HC and LC variants of an antibody Fv against a KATNIP domain-containing protein

The target is a KATNIP domain-containing protein from Neoptera, and the sequence used here may be only one domain of it. The binder is an antibody Fv made of a heavy-chain (HC) and a light-chain (LC) variable domain. Residues are numbered sequentially along each chain as shown, not by an antibody numbering scheme.

Target: MLDLEIVPERSLGCDAWEFVLGMHFSQSVAIIQSQVGTIRGVQVLYSDQNPLSVDLVINMPQDGIRLIFDPVAQRLKVIEIYNMKLVKLRYR

Starting design: VH: EVQLVESGGGLVQPGGSLRLSCAASGFSFGISIIHWVRQAPGKGLEWVASIWILVDFRYYADSVKGRFTISADTSKNTAYLQMNSLRAEDTAVYYCARDNDGRVNLFYWYFNYWGQGTLVTVSS VL: DIQMTQSPSSLSASVGDRVTITCRASQSIGNGVAWYQQKPGKAPKLLIYSASTLASGVPSRFSGSRSGTDFTLTISSLQPEDFATYYCQQSYDRSPTFGQGTKVEIK

Computed backbone of the complex, before any changes:
């Protein structure tokens, strides 16, 4: 189970890595791929038909976390924690 | 409809070079991961290389690392496999392949869509 | 790297037979297995992913199961179109490896 710190309106992370609002999609993927032993089952969701109008989503279903990116700028706009039972959270 | 069409195969001498193409249509190429999987005549399947086009992350099997380069051109919806320093054991049918519709798995790669393949023969 | 040991290498069977093909992983891989069917001169076709989930359009006579690091593809009642070579593949990490294949032939 991940043990993460919330910095409201800014980030979600730990000592080793951090997802920051405004972060580019490629940076977020690089973090996830560096954590293969810790973060698993990650899916990227997109639209084949409307790729510039439907958000890019990194879904971390084992952690109850969803990262939502603007499809044009490819920058993180929403960090969604949709199942708080799958992750340990600390406020800062 | 998803289509993947390989081309560029042929006969080449050991130590030579060849570039394969995978022309893609019917899906969002620029977001996708494209894979190359090969099969030596009468033998099993071997994964070769993958590119996640959106982020330009490239992955190689140890058997080809340093000799092969995977790339993509989004303006042409085409992936490429540049094969250098070719050896007899590189003789195979080369397939390009793609994962599922509307989804990219970062860790669980399986190959849902395949082209028909292009034959590479490395022989004197 | 993760090795997939597939058995048998070939088998002969009749239409209507129950056929079982096994793969063993060299380490724990959870449900990270896919199965493919390949006919001569054709590209492989995905049958099963995540050890037991049927790919779209695949007949229900195909099924997959797992017991520890042993994975099984079962064809409950072999049909004429099922004579082919079958491959397992570990999909656990970003370094996929395949079993050696099992050729299913007409008895």
């Amino acid at each position: 189970m991940l043990d993460l710190e919330i910095v409201p309106e800014r980030s979600l992370g730990c000592d080793a890595w951090e997802f920051v609002l405004g972060m580019h999609f490629s940076q977020s993927v690089a973090i996830i791929q560096s954590q293969v032993g810790t973060i698993r089952g990650v899916q990227v969701l997109y639209s084949d038909q409307n790729p510039l109008s439907v958000d890019l989503v990194i879904n971390m279903p084992q952690d109850g976390i969803r990262l939502i990116f603007d499809p044009v700028a490819q920058r993180l706009k929403v960090i969604e924690i949709y199942n708080m039972k799958l992750v340990k959270l600390r406020y800062r | 409809e998803v289509q993947l069409v390989e081309s560029g195969g042929g006969l080449v001498q050991p130590g030579g070079s060849l570039r394969l193409s995978c022309a893609a249509s019917g899906f969002s190429f620029g977001i996708s991961i494209i894979h190359w999987v090969r099969q030596a005549p009468g033998k099993g399947l071997e994964w070769v290389a993958s590119i996640w086009i959106l982020v330009d992350f490239r992955y190689y099997a140890d058997s080809v690392k340093g000799r092969f380069t995977i790339s993509a051109d989004t303006s042409k919806n085409t992936a490429y496999l540049q094969m250098n320093s070719l050896r007899a054991e590189d003789t195979a049918v080369y397939y390009c392949a793609r994962d599922n519709d509307g989804r990219v798995n970062l860790f669980y790669w399986y190959f849902n869509y395949w082209g028909q393949g292009t034959l590479v023969t490395v022989s004197s | 790297d993760i090795q997939m040991t597939q058995s048998p290498s070939s088998l002969s069977a009749s239409v209507g037979d129950r056929v079982t093909i096994t793969c063993r992983a060299s380490q724990s891989i959870g449900n990270g297995v896919a199965w493919y069917q390949q006919k001569p001169g054709k590209a492989p076709k995905l049958l099963i992913y995540s050890a037991s989930t049927l790919a779209s359009g695949v007949p229900s006579r195909f099924s997959g199961s797992r017991s520890g690091t042993d994975f099984t593809l079962t064809i409950s009642s072999l049909q004429p179109e099922d004579f082919a070579t079958y491959y397992c593949q570990q999909s656990y990490d970003r370094s996929p490896t395949f079993g050696q294949g099992t050729k299913v032939e007409i008895k």

Every structure and every ranking on this page is computed by a structure prediction model; none has been tested at the bench.

The starting design is the first reference. The model does not settle on one reliable way for it to sit on the target, so none of its residues can be assigned a contact. Each variant below makes one change to the reference, which is always the best-ranked design so far. A variant that ranks higher becomes the new reference; otherwise the reference stays.

The first variant is HC Y108R, in CDR-H3. It swaps a large aromatic residue for a long, positively charged one. With no reliable placement of the reference, there are no contacts to list for Y108. The variant ranks lower, and the reference stays. R108 has no dependable placement either, so the contacts cannot explain the predicted loss. One possibility is that this part of the loop favors an aromatic ring over a charge.

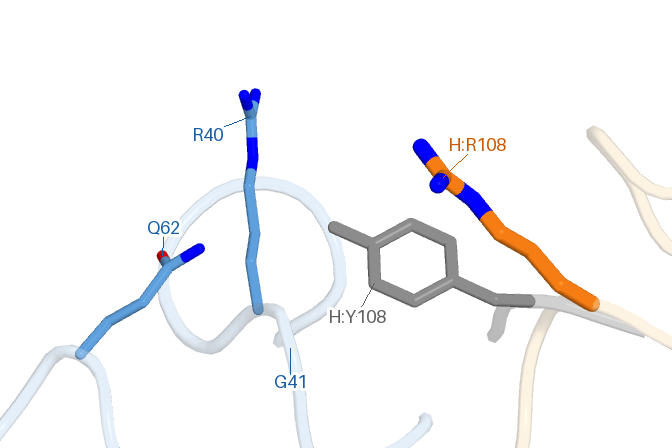
HC Y108R, with the old side chain in gray, the new one in orange and target residues R40, G41 and Q62 in blue. Throughout, dashed lines are the polar contacts of just the one model drawn; some don't hold up in repeat predictions, and the text doesn't count them.

HC Y59F, in CDR-H2, removes only the hydroxyl group of a tyrosine. What Y59 touches in the reference is again unknown. Predicted affinity decreases, and the change is not kept. F59 has no reliable contacts to compare. The ring is still there, so the lost hydroxyl, with its ability to hydrogen-bond, is the likeliest source of the difference.

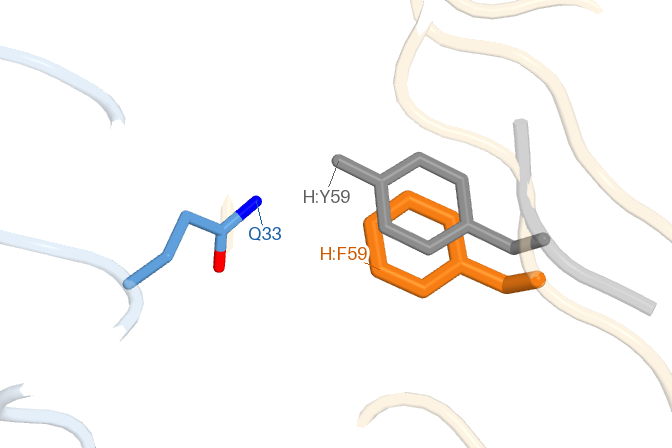
HC Y59F beside target residue Q33.

HC G102R, in CDR-H3, puts a long charged side chain where glycine has none. No contact can be given for G102 at this stage. The variant ranks below the reference, which carries on unchanged. The new arginine is not reliably placed, but a bulky side chain may simply be hard to fit at this point in the loop.

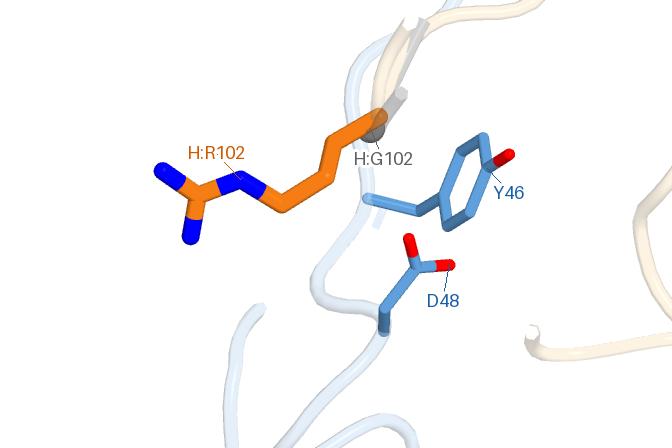
HC G102R beside target residues Y46 and D48.

HC V55P, in CDR-H2, replaces a flexible-backbone residue with proline, whose ring restricts the backbone. V55 has no assignable contact in the reference. The result is a predicted loss, so V55 remains. P55 gives no reliable contacts, and the cause stays open; the stiffer backbone may not suit the shape this loop needs.

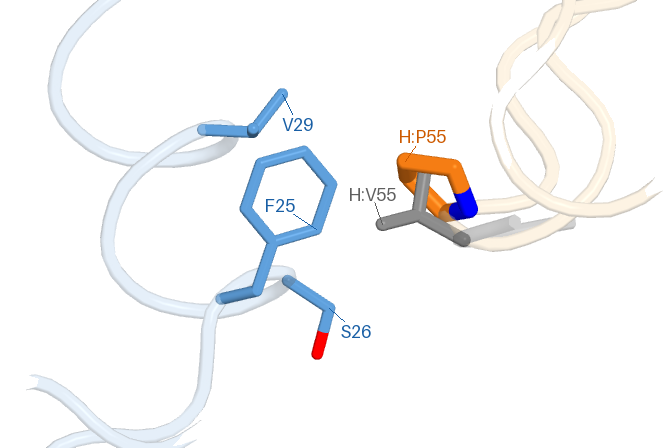
HC V55P beside target residues F25, S26 and V29.

HC S28A, in CDR-H1, trades a small polar side chain for a small nonpolar one. S28 has no known contact, because the reference still lacks a dependable placement. The variant ranks higher and becomes the reference. A28 now sits against Y46, D48 and P51 in a loop of the target, and its backbone hydrogen-bonds to D48. A small side chain without a polar group probably suits the surface of Y46 and P51, although there is no earlier set of contacts to compare.

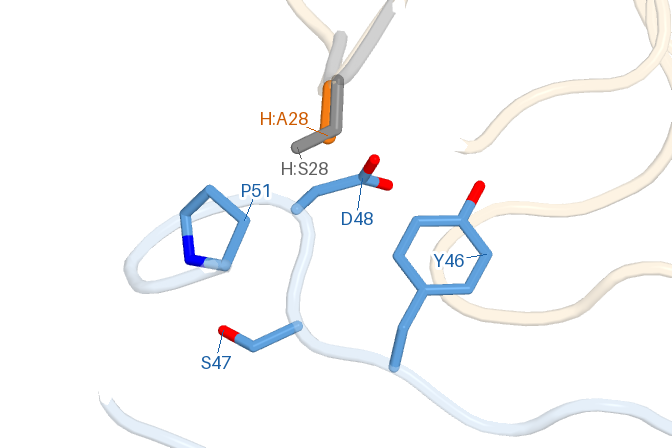
HC S28A beside target residues Y46, S47, D48 and P51.

HC R98Y changes a residue in CDR-H3 that now has clear partners: R98 hydrogen-bonds to Y46 and forms a salt bridge with D48. Tyrosine is aromatic and uncharged. The variant ranks far lower, and R98 is retained. No reliable placement is left, so Y98 has no contacts to report. Tyrosine cannot form the salt bridge, but this one change does not show how much of the loss comes from that.

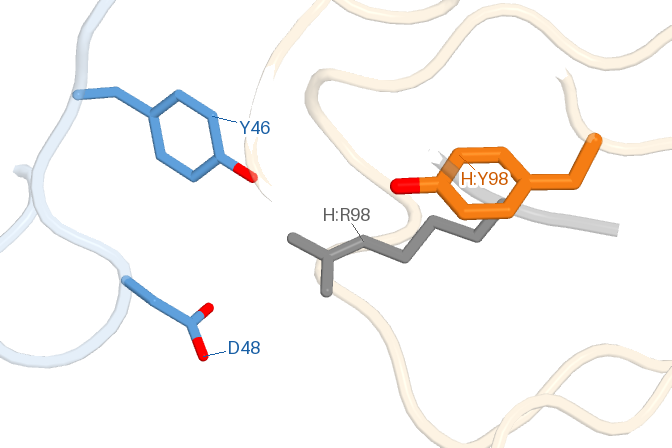
HC R98Y beside target residues Y46 and D48.

HC F27Y, in CDR-H1, adds a hydroxyl to a phenylalanine that makes only slight contact with D48. The variant ranks level with the reference, so F27 stays. Y27 lies more fully against D48, yet the predicted affinity does not follow. Both side chains offer a similar aromatic ring, which may be what counts here.

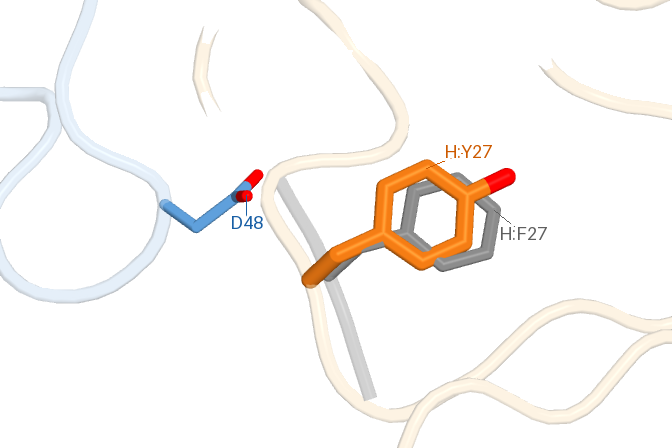
HC F27Y beside target residue D48.

HC I31L, also in CDR-H1, exchanges two hydrophobic side chains of equal size but different branching. I31 packs against Y46 and P51 in the loop and L56 on a neighboring strand. Predicted affinity increases, and L31 joins the reference. L31 keeps Y46 and P51 but no longer reaches L56, so the contact list does not account for the gain. The different shape of leucine may fit this greasy patch better.

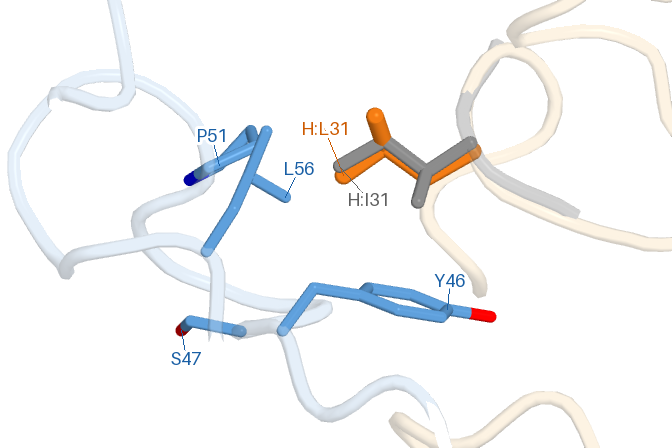
HC I31L beside target residues Y46, S47, P51 and L56.

LC V33L, in CDR-L1, enlarges a hydrophobic side chain that has no lasting contact with the target. There is no meaningful difference in rank, and V33 is kept. L33 does not reach the target either, which fits the flat result.

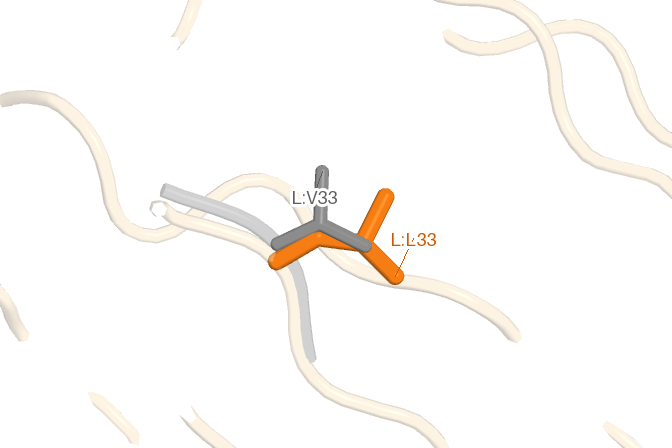
LC V33L, with no target residue close enough to be drawn.

HC A28N returns to position 28 in CDR-H1 and brings in a larger, polar side chain. In the reference, A28 rests on Y46 and D48, and its backbone hydrogen-bonds to D48. There is a large predicted loss, and A28 stays. The model no longer finds a reliable placement. Asparagine is probably too big or too polar for this spot, in line with the earlier step from serine to alanine.

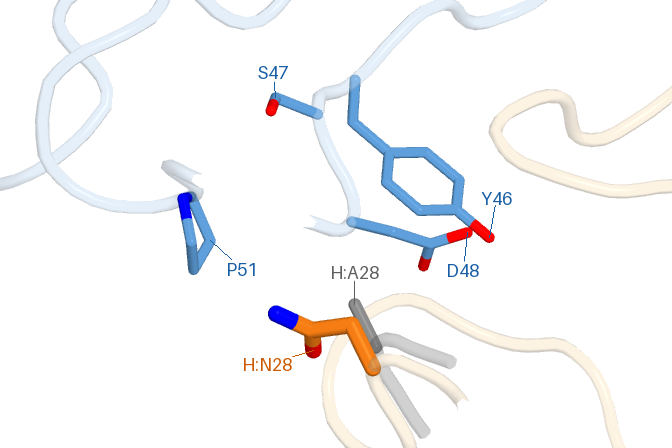
HC A28N beside target residues Y46, S47, D48 and P51.

HC G102W puts the largest side chain of all at the glycine in CDR-H3. G102 works through its backbone, which hydrogen-bonds to the backbone of Y46 and also to D48. The variant falls far below the reference, and G102 is retained. W102 has no dependable contacts. Together with G102R, this suggests that there is little room for a bulky side chain here, whether charged or aromatic.

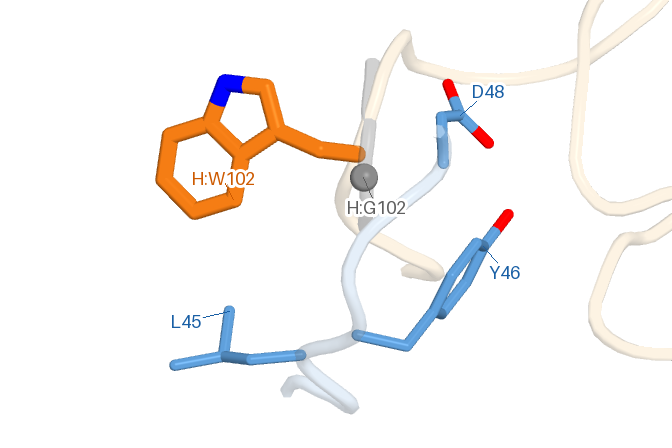
HC G102W beside target residues L45, Y46 and D48.

HC N105H, in CDR-H3, replaces one polar side chain with a larger one that carries a ring. N105 hydrogen-bonds to Q43, on a strand of the target. Predicted affinity is essentially unchanged, and N105 stays in the reference. H105 packs against Q43 instead of hydrogen-bonding to it. One kind of contact may roughly make up for the other.

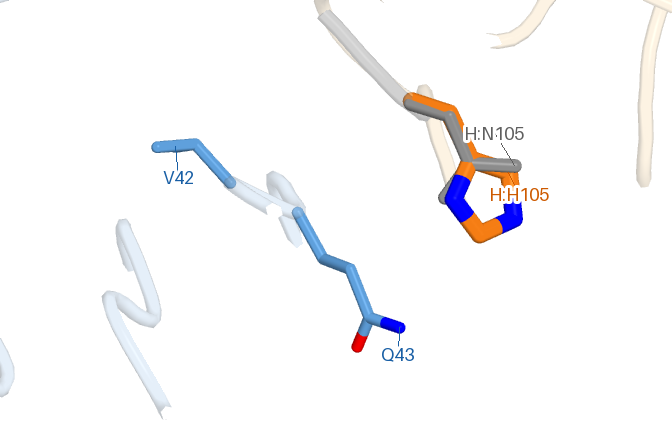
HC N105H beside target residues V42 and Q43.

HC F27A strips the aromatic ring from position 27 in CDR-H1, where F27 only grazes D48. The variant ranks lower, and F27 remains. A27 touches P51, while the backbone hydrogen bonds from A28 and G102 to D48 both disappear. Since tyrosine is tolerated here and alanine is not, the ring probably helps to hold this region in place, beyond its own slight contact.

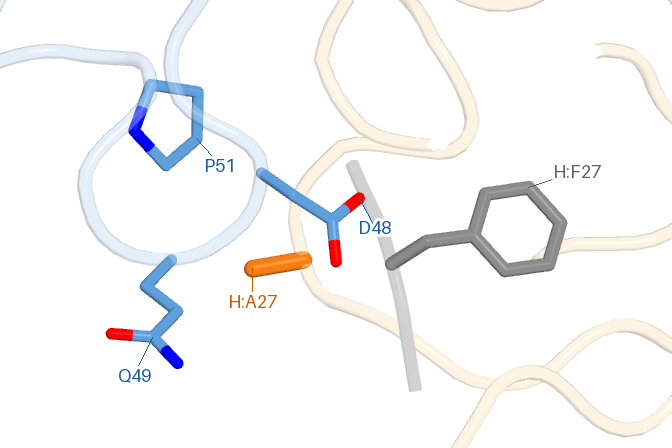
HC F27A, with the old binder laid onto the new pose, beside target residues D48, Q49 and P51.

HC R98F tests a second aromatic residue at position 98 in CDR-H3, where R98 hydrogen-bonds to Y46 and pairs with the negative charge of D48. This variant ranks about equal to the reference, which is left as it is. F98 has no lasting contact with the target. Nearby, D101 gains a hydrogen bond to Y46 and packs against D48, and the backbone of G102 gains a hydrogen bond to Y46. The backbone hydrogen bonds from A28 and G102 to D48 are lost, as is the packing of F57 on Q33. The new contacts around Y46 may offset the lost salt bridge, so losing that bridge cannot by itself explain the R98Y result.

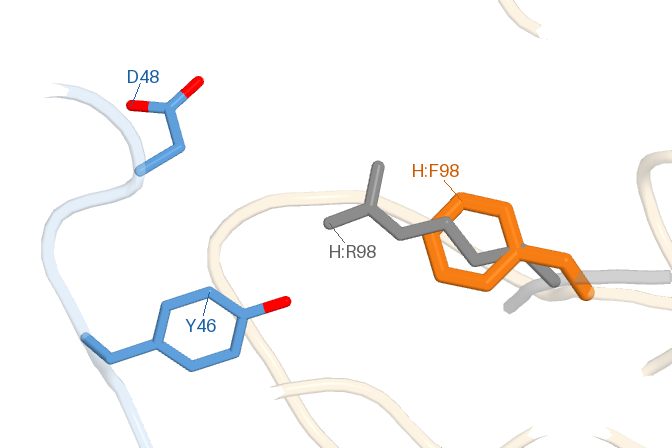
HC R98F beside target residues Y46 and D48.

HC F107R, in CDR-H3, replaces an aromatic ring with a positive charge. F107 packs against I32 and Q33 on a helix of the target, and V36, R40 and V42 in the loop that follows. The outcome is a predicted loss, and F107 stays. R107 only skims V36 and R40. L31 gains contact with L56, but N105 loses its hydrogen bond to Q43, Y108 its contact with G41, and LC Y92 its contact with R40. A charged side chain is a poor substitute for a ring against I32 and V42, and the like charge of R40 probably does not help.

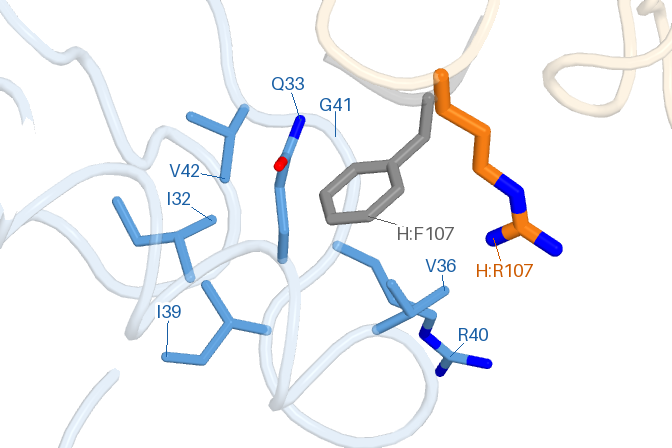
HC F107R beside target residues I32, Q33, V36, I39, R40, G41 and V42.

HC F57Q, in CDR-H2, swaps an aromatic side chain for a polar, uncharged one. F57 packs against V29, A30 and Q33 along the target's helix. The variant ranks far higher and becomes the reference. Q57 hydrogen-bonds to Q33, and F27 now packs on D48. Some contacts go: the hydrogen bond from Y59 to Q33, and the packing of F107 on V36 and of Y108 on G41. A polar partner for the polar Q33 is a plausible reason for the gain, though the shifts elsewhere may contribute.

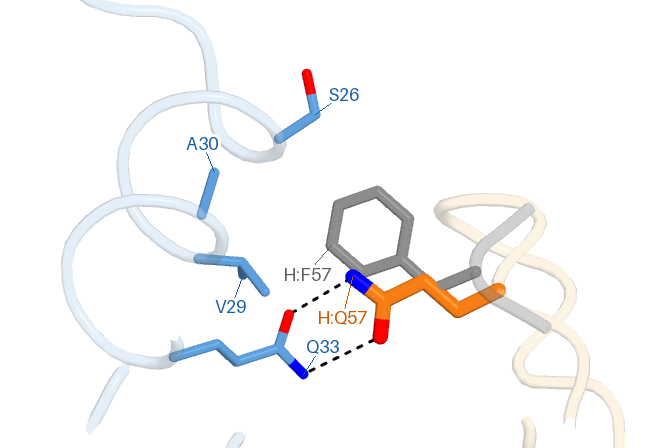
HC F57Q beside target residues S26, V29, A30 and Q33.

HC L54F, in CDR-H2, enlarges a hydrophobic residue that packs against F25 on the helix and L56 on a strand. Predicted affinity drops sharply, and L54 is kept. F54 still touches both residues and adds Q74, while F107 regains V36. The contacts therefore do not explain the loss; the larger ring may fit this space poorly in a way they do not show.

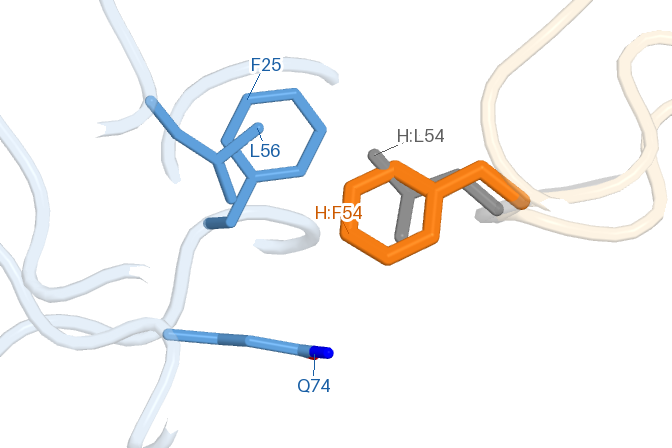
HC L54F beside target residues F25, L56 and Q74.

LC R94Q, in CDR-L3, removes a positive charge from a side chain that only brushes Q33. The variant ranks lower, and R94 stays. Q94 brushes Q33 in much the same way, so the direct contact does not explain the result. In CDR-H3, N105 loses its hydrogen bond to Q43, L106 its packing on V44 and F107 its packing on Q33, while F107 gains V36 and Y108 gains G41. This rearrangement may matter more than position 94 itself.

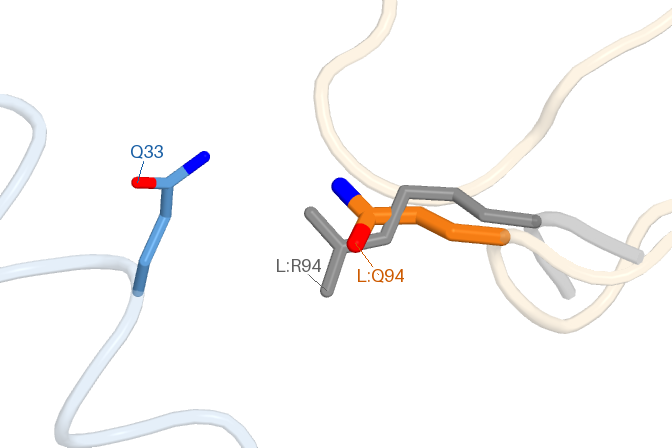
LC R94Q beside target residue Q33.

The best-ranked design is therefore the starting Fv with HC S28A/I31L/F57Q and an unchanged LC. It ranks far above the starting design, and the model now places it on the target with confidence.

Final design: VH: EVQLVESGGGLVQPGGSLRLSCAASGFAFGLSIIHWVRQAPGKGLEWVASIWILVDQRYYADSVKGRFTISADTSKNTAYLQMNSLRAEDTAVYYCARDNDGRVNLFYWYFNYWGQGTLVTVSS VL: DIQMTQSPSSLSASVGDRVTITCRASQSIGNGVAWYQQKPGKAPKLLIYSASTLASGVPSRFSGSRSGTDFTLTISSLQPEDFATYYCQQSYDRSPTFGQGTKVEIK

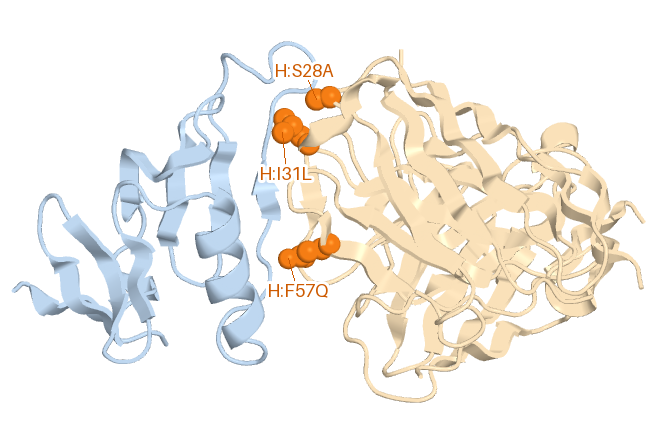
The whole final complex, with the target in pale blue, the binder in pale orange and the side chains that differ from the start as orange spheres.

In the predicted complex, the heavy chain carries nearly all of the interface. This target appears to want three things from it.

The first is a compact, mostly nonpolar CDR-H1 against the loop around Y46, D48 and P51. Position 28 favors a small side chain, with alanine ahead of serine and asparagine far behind. Position 31 favors leucine over isoleucine, both hydrophobic. Position 27 favors an aromatic ring, with phenylalanine and tyrosine level and alanine worse.

The second is a CDR-H2 matched to the helix. W52, L54 and V55 pack around F25, S26, V29 and V44, and L56 also meets L54. Leucine is preferred to phenylalanine at 54, and valine to proline at 55. At 57, opposite Q33, a polar glutamine does far better than phenylalanine. Tyrosine is preferred to phenylalanine at 59, but that comparison comes from a design with no reliable placement.

The third is a CDR-H3 that lies along the strand and loop from I39 to D48. G102, V104 and L106 hydrogen-bond through their backbones, and G102 should stay free of a side chain, since arginine and tryptophan both rank lower. F107 needs its ring against I32 and V42 rather than a positive charge. At 105, asparagine and histidine both serve beside Q43. R98 pairs well with D48, but its charge is not clearly essential: phenylalanine ranks level, while tyrosine ranks far lower. D101 places a negative charge near that of D48, a possible weak point that no variant here tests.

The light chain matters less directly. Position 33 tolerates either valine or leucine, and R94 is preferred to glutamine for reasons the contacts leave unclear.

Overall, the predictions favor small or well-fitted hydrophobic residues near Y46 and P51, a polar partner for Q33, and an aromatic ring at HC 107. They disfavor bulk at HC 28, 54 and 102.